Designing a minibinder against a Lactobacillaceae GAF domain-containing protein

A tyrosine on a loop marks this site, offering a binder both an aromatic face and hydrogen bonds. Beside it lies a hydrophobic patch bordered by positively charged side chains. The target is a GAF domain-containing protein from Lactobacillaceae, possibly just one domain of it, and the binder is a helical protein of 78 residues. All structures and changes in binding described here are predictions, not measurements.

Target sequence: MVTEEPSTIYDYQKLVNRVYHHSDFEFVGIALQAELYPYPIKWCFVAGNRNERFRKITLRRGFGIAGLVLRTGKPFYSNDLPKYTLSSAMYTPIAGAEALTAAAAIPLSSSTMGVVTGVLLAGYRDGKRQVSQESVKQLQGFIH

Starting binder: MSEEEAELLIFPRRFRRILRDIKRSKNALGDLEFLVFFLKNQGLSKEEKRIVAPLIKGFFKDPKFEEVVKELVRIVRQ

A model of the two together, with the target as the first chain:
């Protein structure tokens, strides 16, 4: 039976907005991986952004937070993001663009086979609020 | 078969692909250091840890990777 519901892609901006308005996260974003070689990853939907720099971020397959969440199918969180925006190659450019100190991220799947097609990330800028496995669970609660 | 059991069957292939991509990159050391950072901030299952440790050692034998490989192996064996 063909479902009448629109694809999750058409709902992504609503999802980002719902997370942003029903949480205390200062930034929420969804990155998607292109289906065609070389499978670049771009930030496509955001809320709470301070600027438009996310539009210029293009990650190669498997690169950075988004790339590894997509590749492993595993969630991620860290309270130590400034280390990687300041001291090494720009592996977390969204954190630099939005001045994130802490973030949690979860994979987004578009099929019953669990194929990961995107990443939902949310974070803080203030250097005081922390993320944890509970933040991951909080994000997972928004996707059902 | 459970979803956890199915994940264990496909996880080695996924992880090997990650390591292969890192080894072929312009900055393999930096990419591997970021993988260490990533894995420190999420848990692998006991079975996943048993799978990844020998893969990591096998892919990165050059002495320039020694310190980061030791740290990565330590993390996955915790």

The binder's second helix lays Phe34, Leu35, Phe37 and Phe38 across the patch, which includes target Leu68, Phe76 and that tyrosine, Tyr91. Around it, binder Asp21, Asp31 and Glu48 form salt bridges with target Arg71, Arg60 and Lys74, respectively. Each trial makes one swap in the running best, initially the starting binder.

1. From what the model says, swapping binder Leu35 to Val likely diminishes binding. Both side chains reach from the second helix to target Leu68, so no partner is lost. Valine is shorter and less suited to a helix, and either property may account for the cost. Leu35 stays.

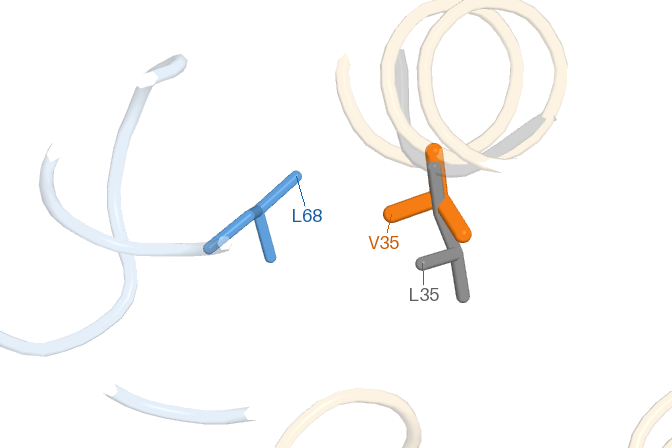
Binder Leu35 to Val beside target Leu68, with the old side chain in gray, the new one in orange and the target in blue. The close-ups each come from a single predicted structure, whose polar contacts are dashed; only those that persist from model to model count as bonds in the text.

2. With binder Phe34 changed to Asp, predicted binding weakens sharply. The phenylalanine ring sits among target Gly64, Ile65, Leu68, Tyr91 and Thr92, whereas the aspartate variant cannot be placed reliably on the target. A small, charged side chain is presumably a poor filler for this largely nonpolar pocket.

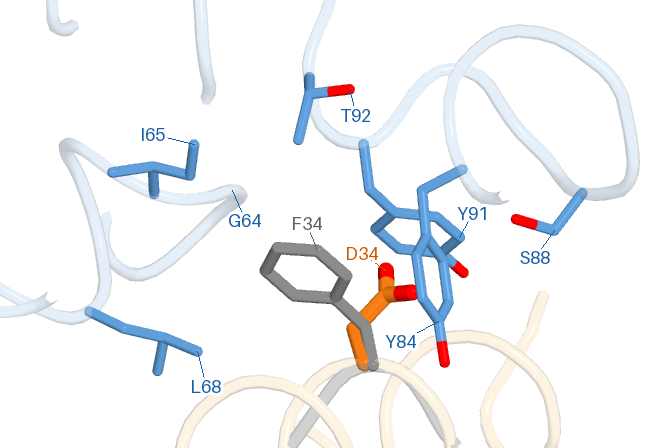
Binder Phe34 to Asp, overlaid on the earlier design's pose, with target Ile65, Leu68, Tyr91 and Thr92.

3. With Arg14 swapped to Tyr, this binder is expected to grip the target worse. On the first helix, the arginine only grazes target Arg71 and Thr72, and the tyrosine grazes Arg71 alone. Binder Gln42 even gains a hydrogen bond to the backbone of target Lys74, so the contacts offer no clear explanation.

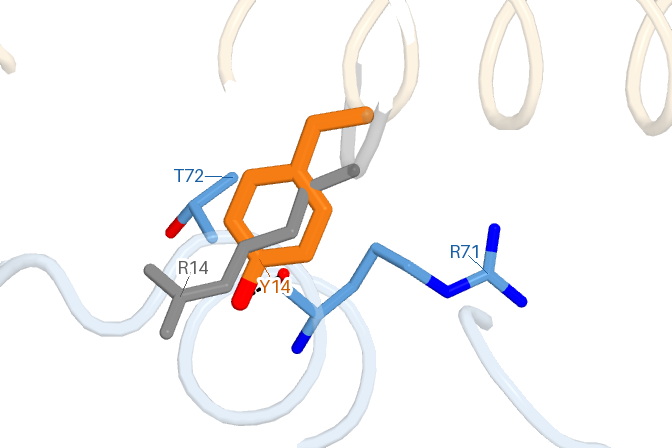
Binder Arg14 to Tyr near target Arg71 and Thr72.

4. Phe34 to Tyr gives what is predicted to be a far poorer binder than the running best. The swap adds only a hydroxyl to the ring lying against target Leu68 and Tyr91, yet the model finds no dependable arrangement for the complex. The pocket may lack room for a polar tip.

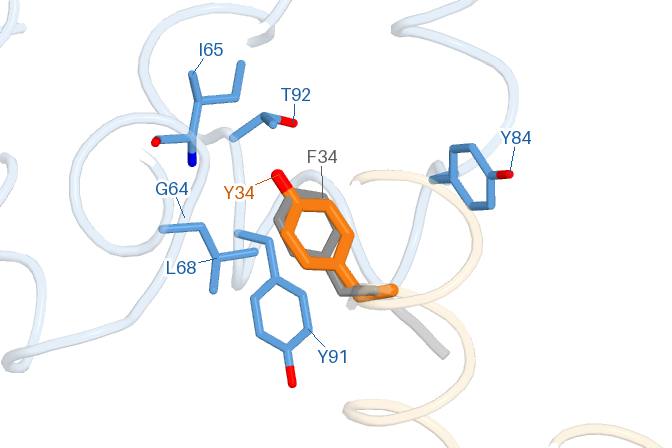
Binder Phe34 to Tyr among target Gly64, Ile65, Leu68, Tyr84, Tyr91 and Thr92.

5. If the binder takes the swap Phe34 to Trp, the modelled complex becomes much less stable. Tryptophan meets the same target residues as phenylalanine, including Ile65, Leu68 and Tyr91, so the partners alone do not explain the loss. The larger ring may touch the same walls while fitting them badly.

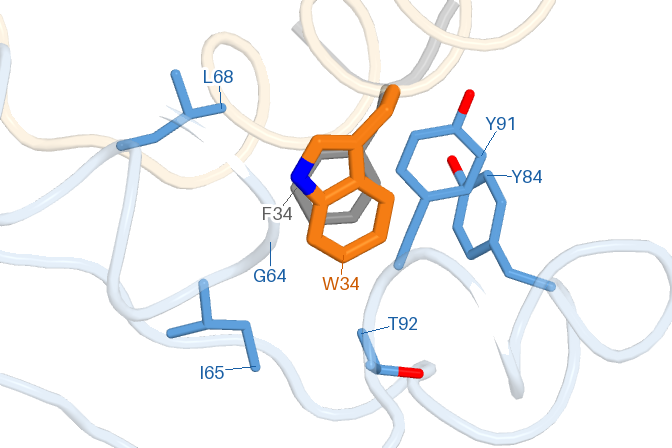
Binder Phe34 to Trp with target Ile65, Leu68, Tyr84, Tyr91 and Thr92.

6. With Asp21 to Glu in place, the binder is predicted to bind far worse. This first-helix position keeps its salt bridge to target Arg71 and adds one to target Arg61, which leaves the result unexplained. Perhaps the longer chain is costlier to hold still. An extra salt bridge need not be a net gain.

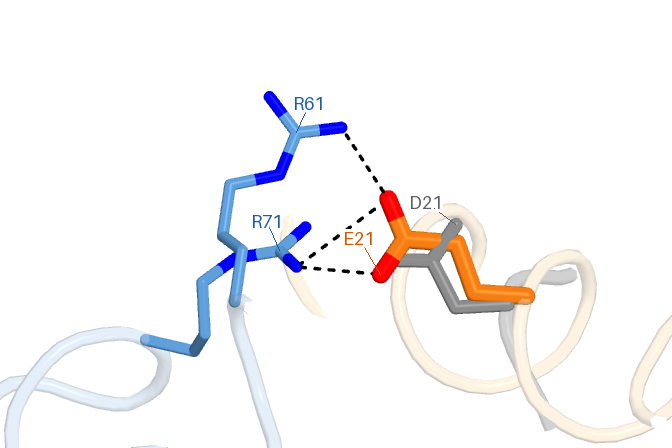
Binder Asp21 to Glu beside target Arg61 and Arg71.

7. The model indicates that binder Phe34 to Leu greatly diminishes binding. Leucine is still hydrophobic, but it lacks the flat ring that rests between target Leu68 and Tyr91, and the variant's position on the target is uncertain. Together with the earlier swaps here, this suggests that the pocket selects for shape as well as greasiness.

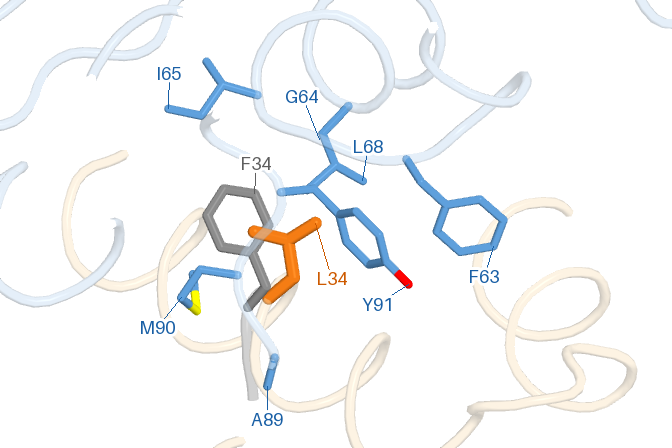
Binder Phe34 to Leu with target Phe63, Ile65, Leu68, Met90 and Tyr91.

8. With binder Asp31 changed to Glu, computed binding weakens. From the second helix, either acid forms a salt bridge with target Arg60 and a backbone hydrogen bond to target Tyr91. Glutamate loses aspartate's other hydrogen bond to Tyr91, though it reaches target Phe63, and binder Asn27 and Gln42 gain hydrogen bonds. The shorter acid's geometry seems to be worth more than these additions.

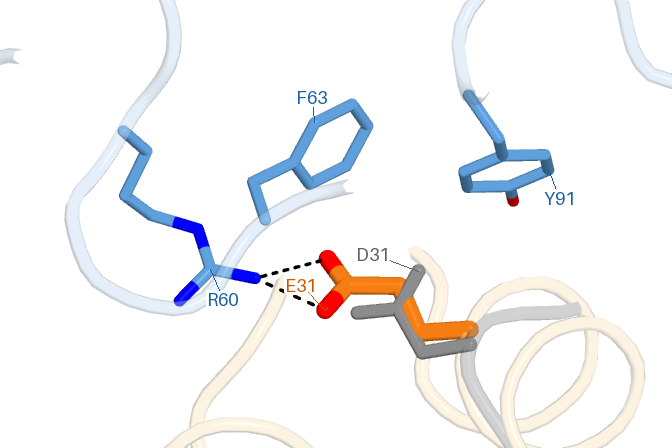
Binder Asp31 to Glu near target Arg60, Phe63 and Tyr91.

9. With Ile18 swapped to Val, this binder is predicted to grip the target better. Isoleucine leans on target Arg71, while valine meets both Arg71 and Leu68. Binder Arg14, Arg17 and Phe37 also gain contact with target Thr72, Arg71 and Leu81, respectively. A smaller side chain may let the first helix settle closer. The Val18 design becomes the running best.

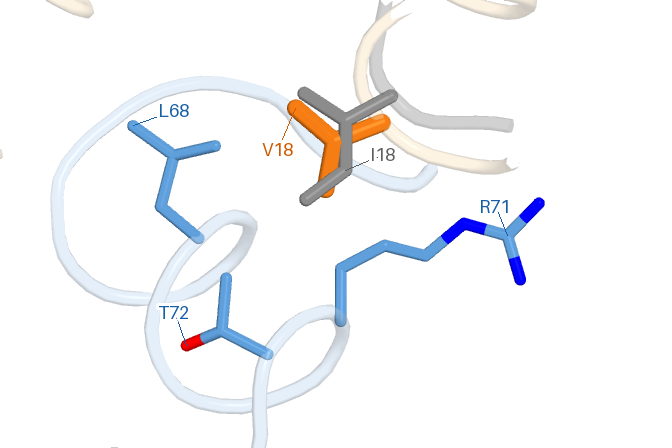
Binder Ile18 to Val beside target Leu68, Arg71 and Thr72.

10. Phe34 to Tyr, now alongside Val18, yields a far poorer binder than the running best in the model. The hydroxyl forms a hydrogen bond with target Thr92, but the ring loses target Ile65. Binder Phe37 also parts from target Leu81, and binder Asn41 stops resting against target Tyr77. Accommodating the hydroxyl appears to disturb the wider fit.

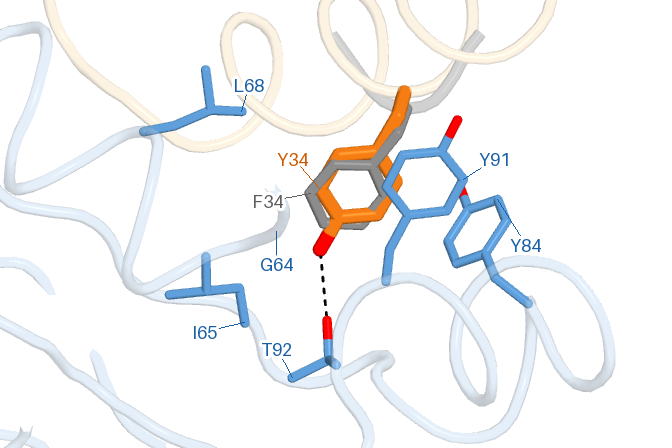
Binder Phe34 to Tyr with target Gly64, Ile65, Leu68, Tyr91 and Thr92.

11. Should the binder acquire Phe37 to Leu, the complex is expected to be less stable. This second-helix ring spans target Phe76, Leu81 and Tyr84, of which leucine retains only Tyr84. The short, branched side chain may fit this surface less well, although lost contacts need not be the whole cause.

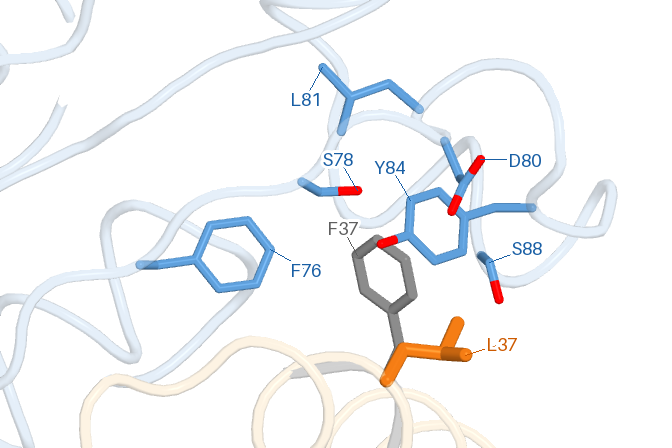
Binder Phe37 to Leu near target Phe76, Ser78, Leu81 and Tyr84.

12. With Phe37 to Met in place, the binder is predicted to bind about the same. Methionine, like leucine, keeps target Tyr84 and gives up Phe76 and Leu81, so the contacts cannot distinguish the two outcomes. Its flexible chain and polarizable sulfur may substitute better for a ring. The running best keeps Phe37.

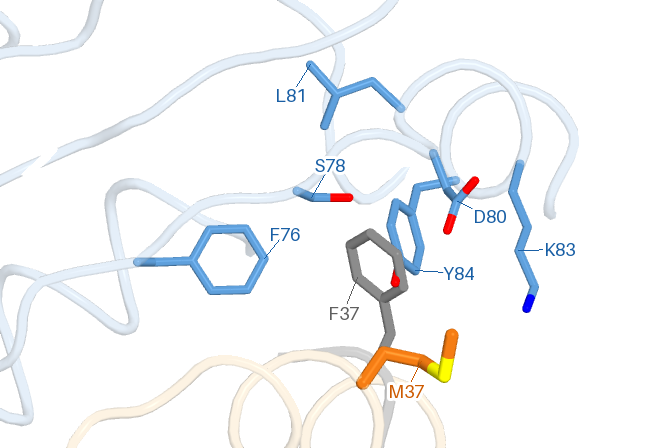
Binder Phe37 to Met near target Phe76, Leu81, Lys83 and Tyr84.

13. According to the model, binder Gly43 to Val likely enhances binding. This loop residue hardly meets the target: glycine skims Lys74 and Pro75, and valine skims Lys74 and Gln133. Elsewhere, binder Phe11 gains target Thr72, binder Phe37 gains target Asp80, and binder Asn41 forms a hydrogen bond to the backbone of target Tyr77. Valine may act indirectly, by stiffening the loop. Val43 joins Val18 in the running best.

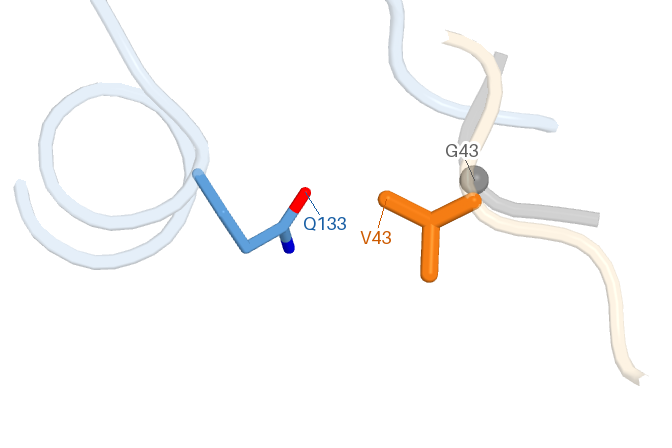
Binder Gly43 to Val with target Gln133.

14. With binder Asn41 changed to Arg, modelled binding weakens. The loop asparagine lies against target Tyr77 and hydrogen-bonds to its backbone. Arginine instead meets target Phe76 and forms a salt bridge with Asp80, while binder Phe37 loses target Asp80 and Leu81. The new charge pair apparently fails to repay the disturbance around it.

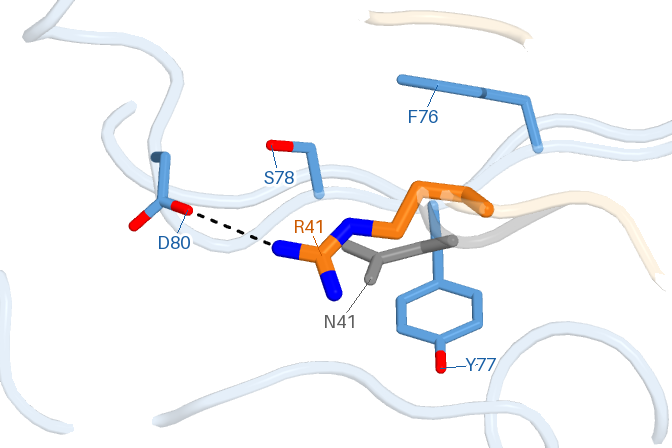
Binder Asn41 to Arg beside target Phe76, Tyr77, Ser78 and Asp80.

15. With Arg17 swapped to Ala, this binder is expected to grip the target about the same. The first-helix arginine rests against target Arg71, bringing like charges together, whereas alanine scarcely reaches it. Lost packing and relieved repulsion may cancel. Among other shifts, binder Asn41 gains target Phe76 and Ser78, and binder Phe11 loses target Thr72. Arg17 stays.

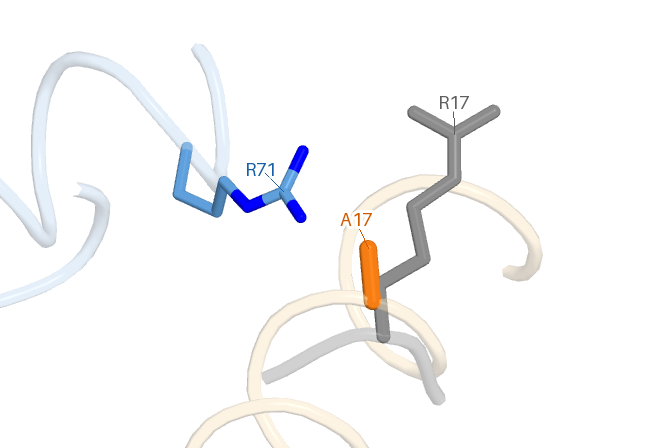
Binder Arg17 to Ala near target Arg71.

16. Phe37 to Trp leaves the binder predicted to be on par with the running best. Tryptophan keeps target Phe76, Ser78, Leu81 and Tyr84, extends to Ile65 and Thr92, and hydrogen-bonds to Asp80. Meanwhile, binder Phe34 loses target Ile65 and binder Phe11 loses target Thr72, so gains and losses may offset each other. The swap is not kept.

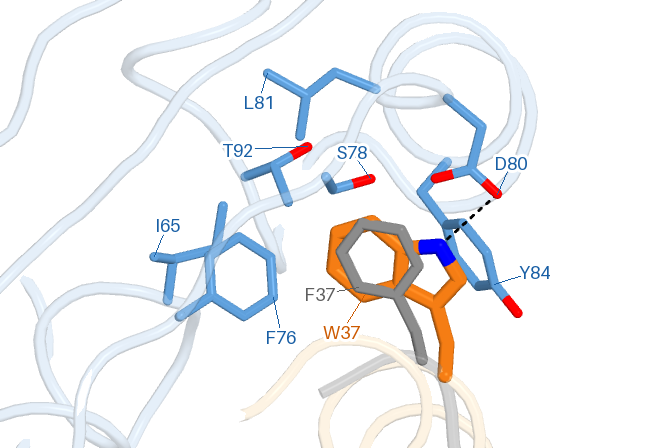
Binder Phe37 to Trp among target Ile65, Phe76, Asp80, Tyr84 and Thr92.

17. If the binder takes Glu48 to Pro, the predicted complex is much less stable. The glutamate reaches from the third helix to form a salt bridge with target Lys74, and the proline variant has no trustworthy placement. Proline both removes the charge and tends to disrupt helices, and this trial cannot separate those effects.

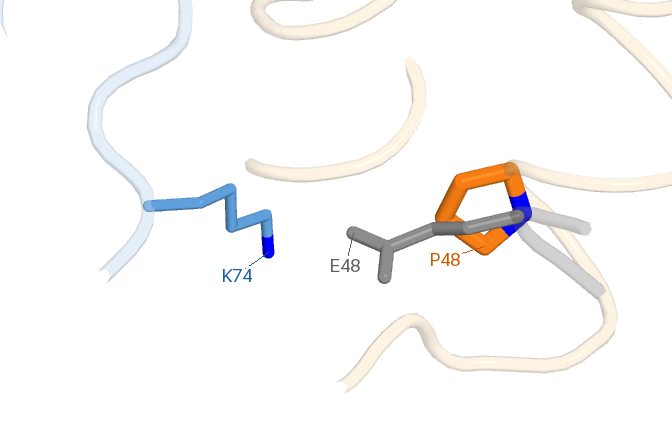
Binder Glu48 to Pro with target Lys74.

18. With Leu35 to Phe in place, the binder's computed affinity is about unchanged. Either side chain lies against target Leu68, and binder Phe11 slips off target Thr72 without evident cost. Given the valine result, this position seems to accept a larger hydrophobic residue more readily than a smaller one. Leu35 is retained.

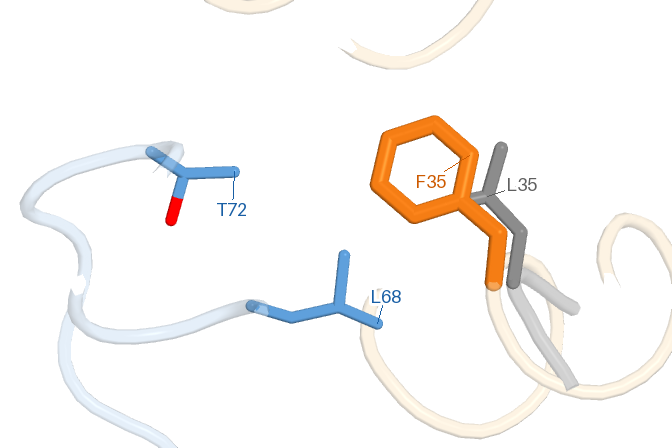
Binder Leu35 to Phe beside target Leu68 and Thr72.

19. By the model's account, binder Phe11 to Arg greatly diminishes binding. The first-helix ring rests on target Thr72 and Lys74, while arginine finds no lasting partner. Other variants lose the Thr72 contact harmlessly, so likelier causes are lost packing against Lys74 or repulsion from its positive charge. Phe11 stays.

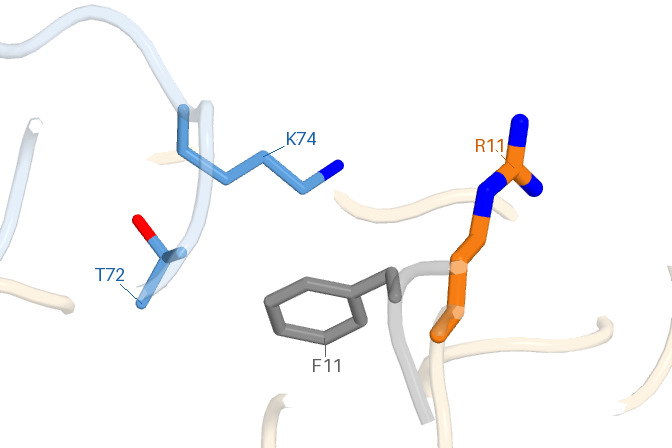
Binder Phe11 to Arg near target Thr72 and Lys74.

The best design overall carries Ile18 to Val and Gly43 to Val. It is predicted to bind far better than the starting binder, and its interface is modelled with confidence.

Final binder: MSEEEAELLIFPRRFRRVLRDIKRSKNALGDLEFLVFFLKNQVLSKEEKRIVAPLIKGFFKDPKFEEVVKELVRIVRQ

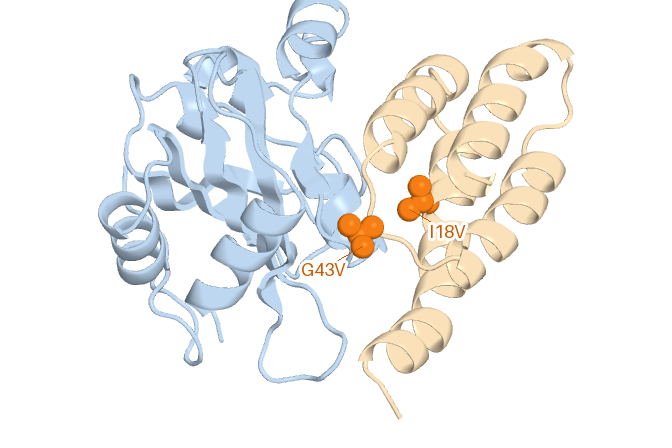
The whole final complex, with the target in pale blue, the binder in pale orange and the changed side chains, Val18 and Val43, as orange spheres.

Against this target, the predictions favor a hydrophobic helix face built around binder Phe34, seated by target Ile65, Leu68 and Tyr91. Aspartate, leucine, tyrosine and tryptophan all fare far worse there. Binder position 37 is more tolerant, accepting phenylalanine, methionine or tryptophan, though not leucine, and position 35 prefers leucine or phenylalanine to valine. Binder Phe38 covers target Leu68, Val69 and Phe76, but no swap tests it.

Around that core, the predictions favor short acids at binder positions 21 and 31, facing target Arg71 and Arg60, and asparagine at 41, beside the target's Tyr77 strand. They also favor keeping binder Phe11 and Glu48 near target Lys74, arginine over tyrosine at 14, and valine at both 18 and 43, while position 17 accepts arginine or alanine. They argue against lengthening the aspartates, putting proline at 48, or placing arginine at 11 or 41, even where such a swap brings a new salt bridge.